Designing a nanobody against the A-factor receptor protein

The target was the A-factor receptor protein from Nocardiaceae. Its site was a helical surface where hydrophobic side chains lay among charged ones, and the starting nanobody met it mainly through the CDR3 loop. Every structure and outcome here was computed, so any statement about binding is a prediction rather than a measurement.

Target sequence: MQERAESTRQAVLVGAASSFDKFGYGTASLSTIIANAGVSKGAMYFHFSSKEDLAQAVIEAQMALATAATVTIIESTPKAIDALILITKELARQLQTDPIARGGMRLTLESTTAQNPNAQSFDDWIGMIAKLTERARTEGDIVDDVDTAALARMIVASFTGVQTVSEMLTGRADLQLRMTEMWHLLLPSIAPRRRLARIRAVADAPLIDWNDR

Starting nanobody: EVQLVESGGGLVQPGGSLRLSCAASGFTVSNYAMAWFRQAPGKEREGVSGISISDGSTYYADSVKGRFTISSDNAKNTVYLQMNSLRPEDTAVYYCARTYIIKAFGELYPFTIYWGKGTLVTVSS

Computed backbone of the complex, before any changes:
Amino acid sequence: MQERAESTRQAVLVGAASSFDKFGYGTASLSTIIANAGVSKGAMYFHFSSKEDLAQAVIEAQMALATAATVTIIESTPKAIDALILITKELARQLQTDPIARGGMRLTLESTTAQNPNAQSFDDWIGMIAKLTERARTEGDIVDDVDTAALARMIVASFTGVQTVSEMLTGRADLQLRMTEMWHLLLPSIAPRRRLARIRAVADAPLIDWNDR
Amino acid sequence: EVQLVESGGGLVQPGGSLRLSCAASGFTVSNYAMAWFRQAPGKEREGVSGISISDGSTYYADSVKGRFTISSDNAKNTVYLQMNSLRPEDTAVYYCARTYIIKAFGELYPFTIYWGKGTLVTVSS
């Protein structure tokens, strides 16, 4: 009973995320979401009271997916610059493979008002990346004269732009290549020359599904 | 389904007190870090206070230290914000949030996953 109800709730979330990804919030319909989830209208309303509640749940599920992987990467990766690179590759992998990640990203990007609670997610990511880059500078993997607050904002903006353009041009088929390309262009300007080859190798490393670890 | 419902807001005079409540459902509040945020008109949302339920650690923004106290009642699955010595600059919508705190490299990295709908606090004479 409890396991079946949670499985149904998950099916609704996945169907909703797929519809929000494909159509956006305003255009996605509850009838399409119900059809994609393979559940009855009654079962959908048992778990969610409105399209707004469903969109919020998708955003929250995406954040849970991303933060769980981030914890795993940080706990298993001793150097902060390595963790930072691996986090961006994992978030890109989630966008390529998980409709909740795609739907949550689409909904977050559509949030445009100054009083939008979803803007906090960008502030949270910028804050974490700023601390990781500060740590990386202390560890000697980023040169001392780099403005780490500015670098954090640039990394978040670059990731967002790279994934958006990759989605529009190739359906994210080339996303890992473009993420590696982003790091190859950025790293020479921030990393010490003697450490550059090692740090670039992190960007070239094979993908691991960090949520399965 | 995870839900956070704030209550206890209202109009209060400067120097007064309010106690905000955040009733949680769909999870046990003691398994997460819980936080209060606020957003004044025309301002960005800011963190006010947080509590890590696992070890009892609390956090307070400098602007509220000594005046506000966060606590939890795990039996009621509820988090509280006791606000004393209120000032006009405390006027804001207050949001309860489930905050995931990543601890690594000697730092804390807060991530806010679930939000309540907020409760308005107005401090005015």

Residues are numbered sequentially along each chain, with no antibody numbering scheme. Each mutant was made from the template, meaning the best design so far, and compared with it. Swaps lay in CDR3 unless noted.

1. P110G+I113F changed a proline that grazed target D124 and an isoleucine resting on target E60. The mutant was superior by the score and became the template. G110 still only grazed D124, while F113 reached target M63 as well as E60. The ring may have covered more hydrophobic surface, though glycine could also have helped by relaxing the loop.

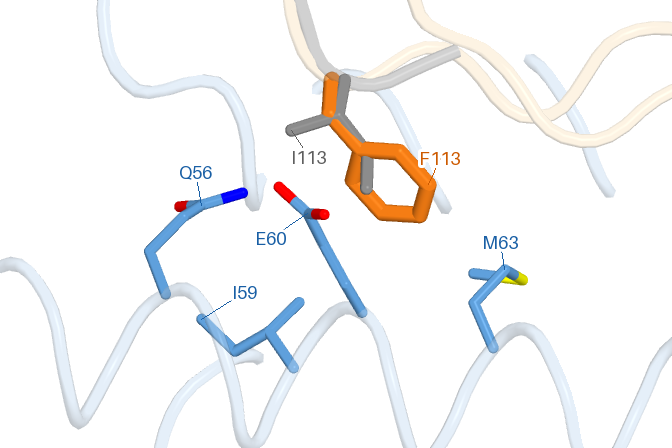
I113F near target Q56, I59, E60 and M63, with the old binder laid onto the new pose (old side chain gray, new one orange, target residues blue). These views use one predicted model apiece and draw its polar contacts as dashes; the text goes by what most predictions agree on, which may be fewer bonds.

2. Y109S+F113Y replaced a tyrosine lying on target M128 and K131 and the ring on target E60 and M63. This pair was inferior by the score. S109 merely brushed K131 and Y113 kept only M63. Binder I102 also lost target V71, and binder T112 its backbone hydrogen bond to target D124. Serine was probably too small, but either swap could have contributed.

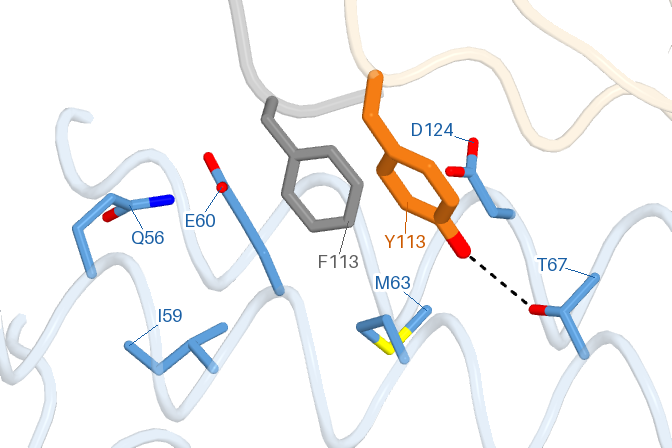
F113Y among target Q56, I59, E60 and M63.

3. Y32H+Y109W altered a CDR1 tyrosine at the fringe of target R9 and E60, plus the tyrosine on target M128 and K131. The score was essentially unchanged, and the template stayed. H32 skimmed E60, while W109 kept both contacts and added target G127. The larger ring seemed to fit without an evident benefit.

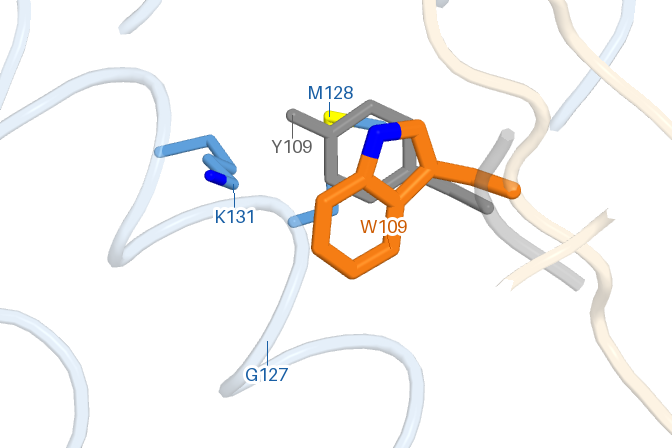
Y109W beside target G127, M128 and K131.

4. E107K+F111A reversed a charge that formed a salt bridge with target K131 and removed a ring nestled among target M63, T67, D124, W125 and M128. By the score it was far inferior. No reliable pose emerged, so an emptied hydrophobic pocket and repulsion between lysines remained only plausible explanations.

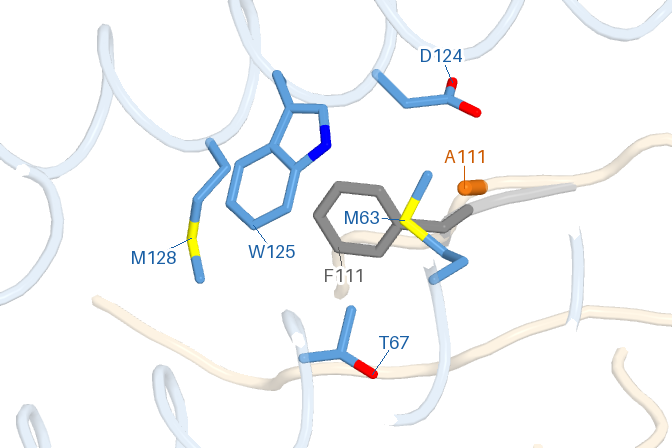
F111A laid onto the earlier design's pose, with target M63, T67, D124, W125 and M128.

5. Y100F took the hydroxyl off a tyrosine that leaned on target T67. Superior by the score, this single swap entered the template. F100 touched target E60, M63, A64 and T67, and binder F113 gained target I59. Without a polar tip to satisfy, the ring could probably settle closer against the helix.

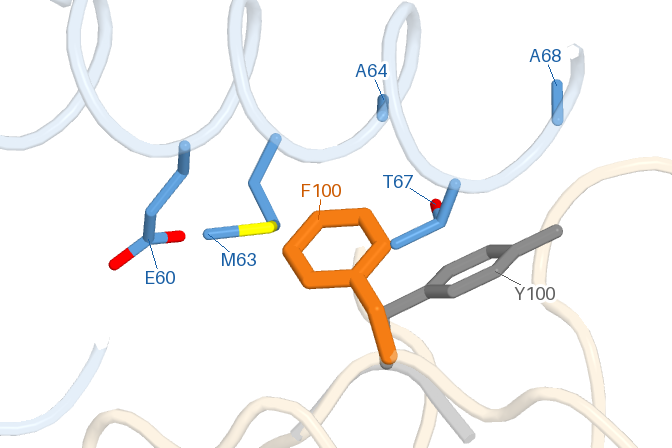
Y100F with target E60, M63, A64, T67 and A68.

6. I101M+F111Y changed an isoleucine in marginal contact with target V71 and added a hydroxyl to the ring in the target's M63, W125 and M128 pocket. The result was far inferior by the score, and the nanobody could not be placed with confidence. Burying a hydroxyl may have been costly, although I101M could not be ruled out.

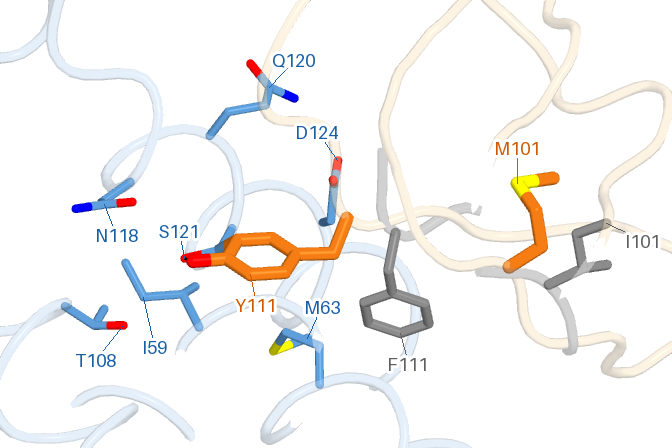
I101M+F111Y with target residues including I59, M63, Q120 and D124.

7. T112S trimmed a methyl group from a threonine whose backbone hydrogen-bonded to target D124. It proved inferior by the score. S112 lost that bond and hardly met D124. In this template, threonine's branched side chain may have helped hold the backbone in position.

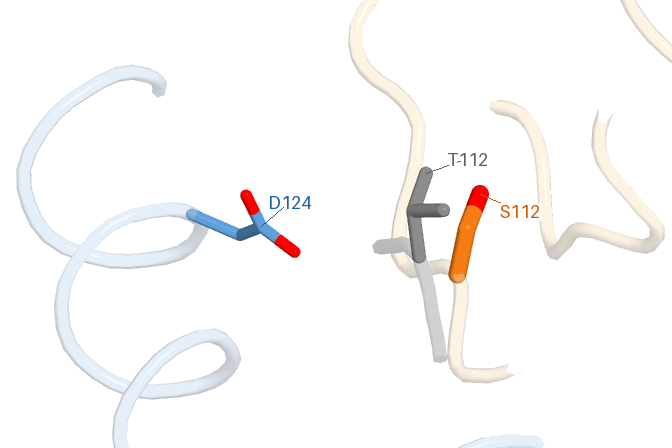
T112S next to target D124.

8. I102Q+F111N put amides in place of an isoleucine spanning target T67, T70, V71 and M128 and the phenylalanine in the adjoining pocket. The mutant came out far inferior by the score, with no trustworthy pose. Polar groups probably suited this greasy patch poorly, but the two effects could not be separated.

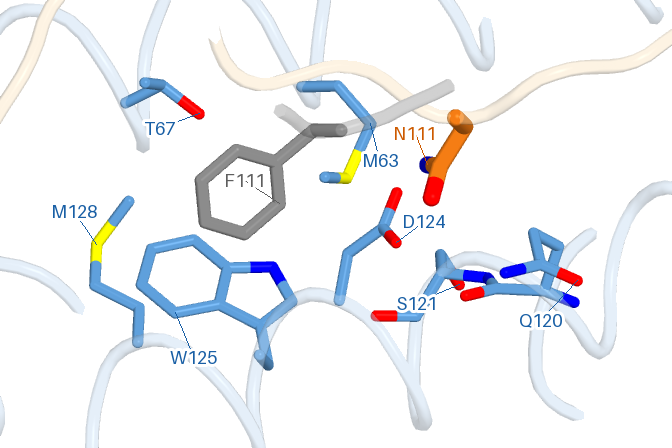
F111N amid target M63, T67, D124, W125 and M128.

9. Y109L+F113Y swapped the tyrosine on target M128 and K131 and the phenylalanine on target I59, E60 and M63. The score marked it inferior. L109 kept both partners, whereas Y113 left M63 and picked up target Q56 and P117. Binder E107 gained a salt bridge to target K131, but binder I102 and F111 lost target T70 and M128, respectively, suggesting looser central packing.

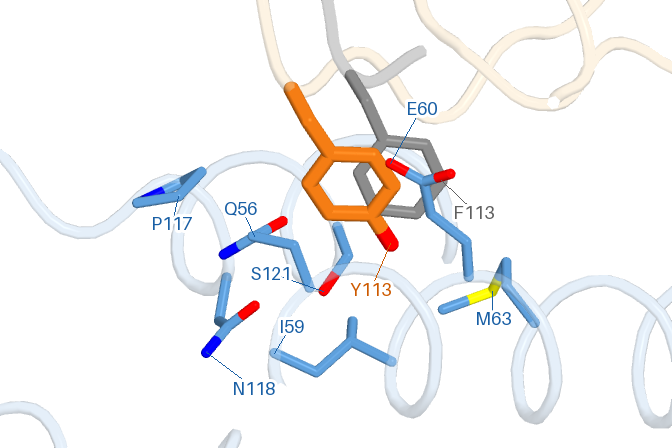
F113Y with target Q56, I59, E60, M63 and P117.

10. Y32R+A104V changed the CDR1 tyrosine skirting target R9 and E60 and an alanine against target I74. It was inferior by the score despite several new contacts. R32 formed salt bridges with target D53 and E60 but sat near the positive R9. V104 met target K131 instead of I74, and binder I102 lost target T70. Repulsion or valine's bulk may have outweighed the gains.

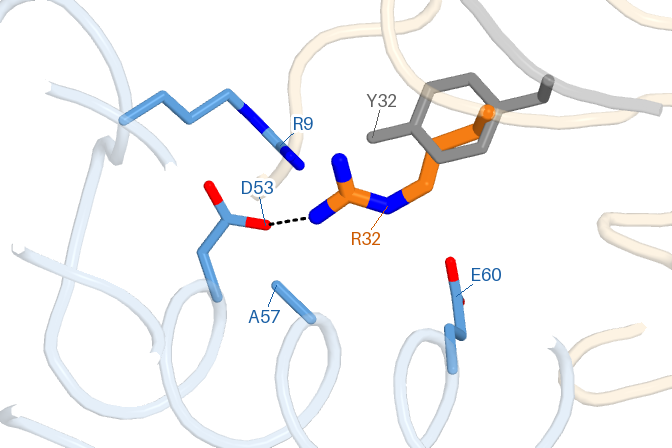
Y32R near target R9, D53, A57 and E60.

11. F105Y+F113W enlarged two rings, the first on target L132 and R135 and the second on target I59, E60 and M63. By the score, this mutant was inferior. All those contacts survived and Y105 added target I74, so the contacts did not explain the result.

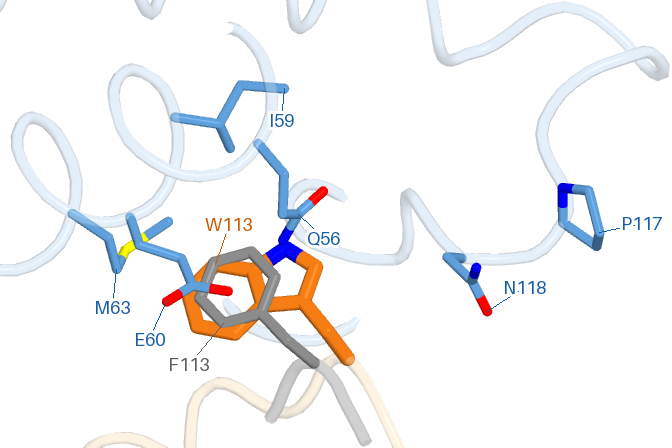
F113W beside target Q56, I59, E60, M63, P117 and N118.

12. I102E+F111Y placed an acid where isoleucine had touched target T67, T70, V71 and M128, and a tyrosine where phenylalanine had filled the pocket by target W125. The pair was far inferior by the score, and its pose was uncertain. Both swaps brought polar groups to a largely nonpolar surface, where shedding their water would probably be expensive.

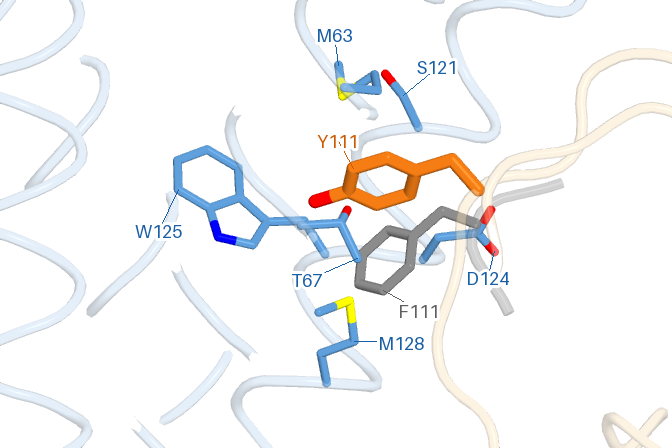
F111Y with target M63, T67, S121, D124, W125 and M128.

13. E107G removed a glutamate that only brushed target K131 in this template. The swap was inferior by the score. G107 made no lasting contact, and binder F111 lost target M128. Glutamate may have offered charge attraction even without a steady salt bridge, or glycine may have loosened the loop.

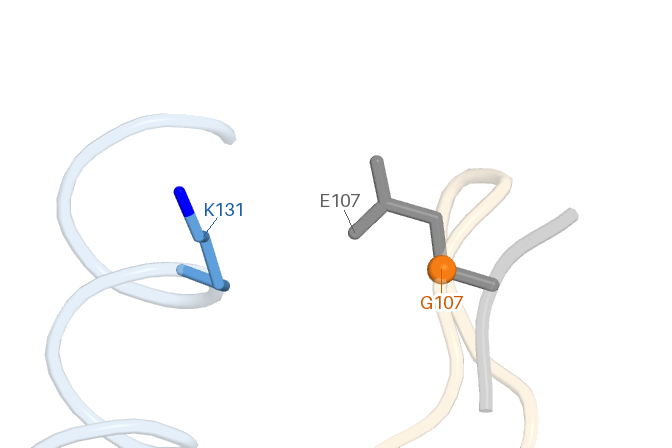
E107G near target K131.

14. Y32F+R98G changed the CDR1 tyrosine bordering target R9 and E60 and an arginine salt-bridged to E60. This combination was inferior by the score. Neither new residue held a target contact, the nanobody shifted, and binder F113 lost target I59. The missing salt bridge was a likely cause, though R98G was not tried alone.

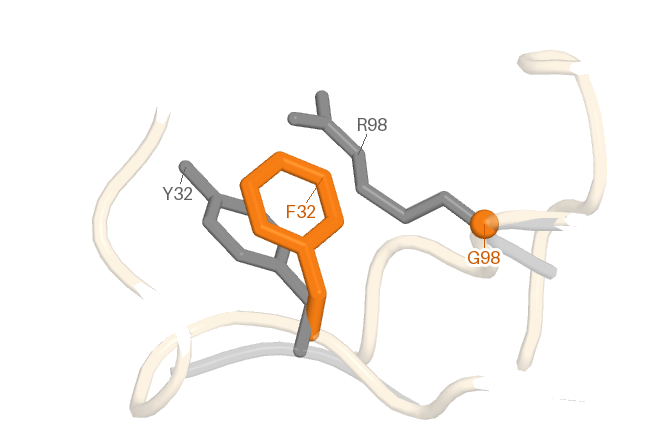
Y32F+R98G with the old binder laid onto the new pose and no target residue close enough to draw.

15. F111L+F113N replaced the ring in the pocket by target W125 and the ring on target I59, E60 and M63. Far inferior by the score, the mutant had no dependable pose. Hydrophobicity without a ring may have been insufficient at binder position 111, or asparagine may have left the neighbouring patch uncovered.

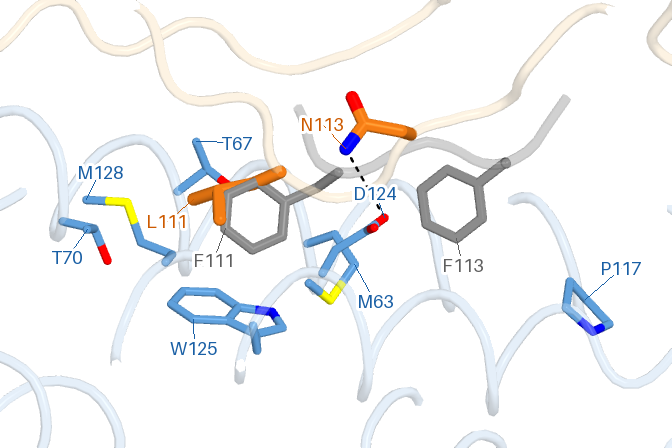
F111L+F113N with target residues including M63, T67, W125 and M128.

16. Y109F+T112S removed the hydroxyl from the tyrosine on target M128 and K131 and trimmed the threonine whose backbone bonded to target D124. The mutant was superior by the score, and both swaps joined the template. F109 kept its partners, S112 retained the bond, and binder E107 settled against K131. Since T112S alone had been inferior on the same template, Y109F made the difference, perhaps by seating the loop so that serine sufficed.

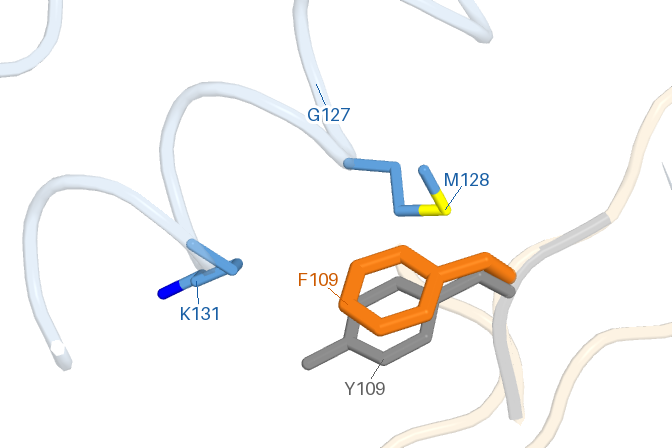
Y109F beside target G127, M128 and K131.

17. F111A+F113Y cut back the ring among target M63, T67, D124, W125 and M128 and added a hydroxyl to the one on target I59, E60 and M63. The score rated it far inferior. The nanobody moved, leaving A111 on target Q120, S121 and D124 and Y113 on target Q56 and P117. Binder F100 lost target T67, and binder I102 lost target M128. Earlier F113Y mutants had suffered less, which pointed to F111 as an anchor.

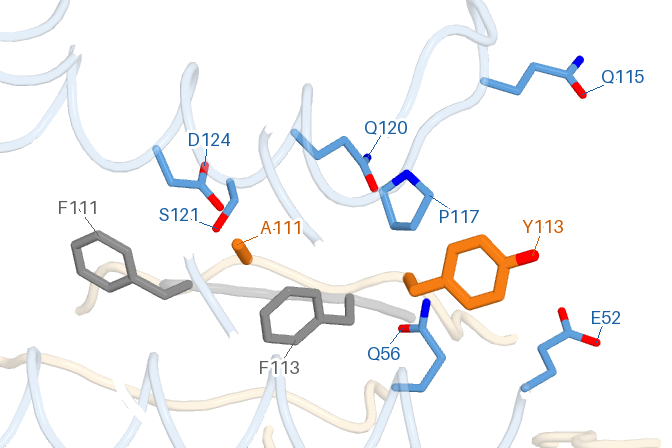
F111A+F113Y with target Q56, P117, Q120, S121 and D124.

18. D55G+T99S changed a CDR2 aspartate and a CDR3 threonine, neither in steady contact with the target. It was superior by the score and became the template. The new residues made no stable contact either, and binder E107 no longer packed against target K131, although their salt bridge was present. The contacts left this improvement unexplained.

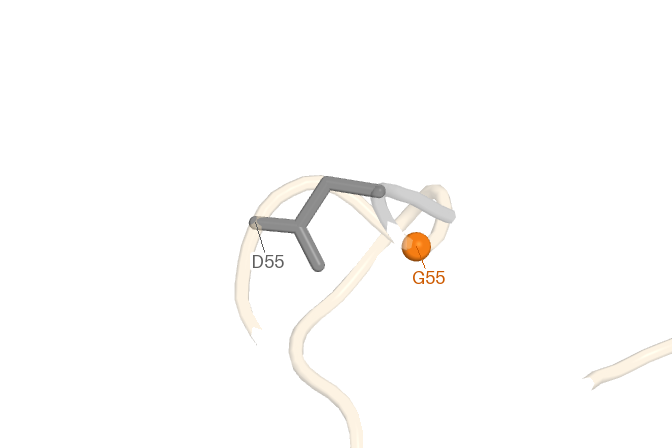
D55G, with no target residue near enough to draw.

The best design was mutant 18, carrying D55G+T99S+Y100F+Y109F+P110G+T112S+I113F. It was far superior to the start by the score, and its interface was predicted with confidence.

Final nanobody: EVQLVESGGGLVQPGGSLRLSCAASGFTVSNYAMAWFRQAPGKEREGVSGISISGGSTYYADSVKGRFTISSDNAKNTVYLQMNSLRPEDTAVYYCARSFIIKAFGELFGFSFYWGKGTLVTVSS

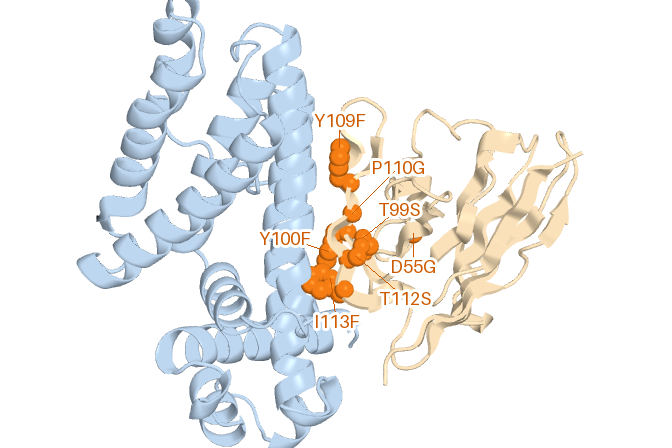
The whole final complex, with the target pale blue, the binder pale orange and side chains that differ from the start as orange spheres.

The predictions favored a CDR3 that spread hydrophobic side chains across the target's helices. Binder F111 sat at the centre, among target M63, T67, W125 and M128, and every mutant that replaced it was far inferior, although each carried a second swap. Phenylalanine was also favored at binder position 100 over target A64 and T67, at 109 over target M128 and K131, and at 113 over target I59 and M63. Binder I102, the small A104 and F105 extended the nonpolar contact to target V71, I74 and L132.

Around that core, the favored design kept salt bridges from binder R98 to target E60 and from binder E107 to target K131, plus a backbone hydrogen bond from binder position 112 to target D124. Serine there was favored only alongside F109. Mostly on the evidence of paired swaps, the predictions argued against polar residues at binder position 102, smaller or more polar ones at 111, trading F113 for tyrosine, tryptophan or asparagine, dropping the ring at 109, and removing either charged partner.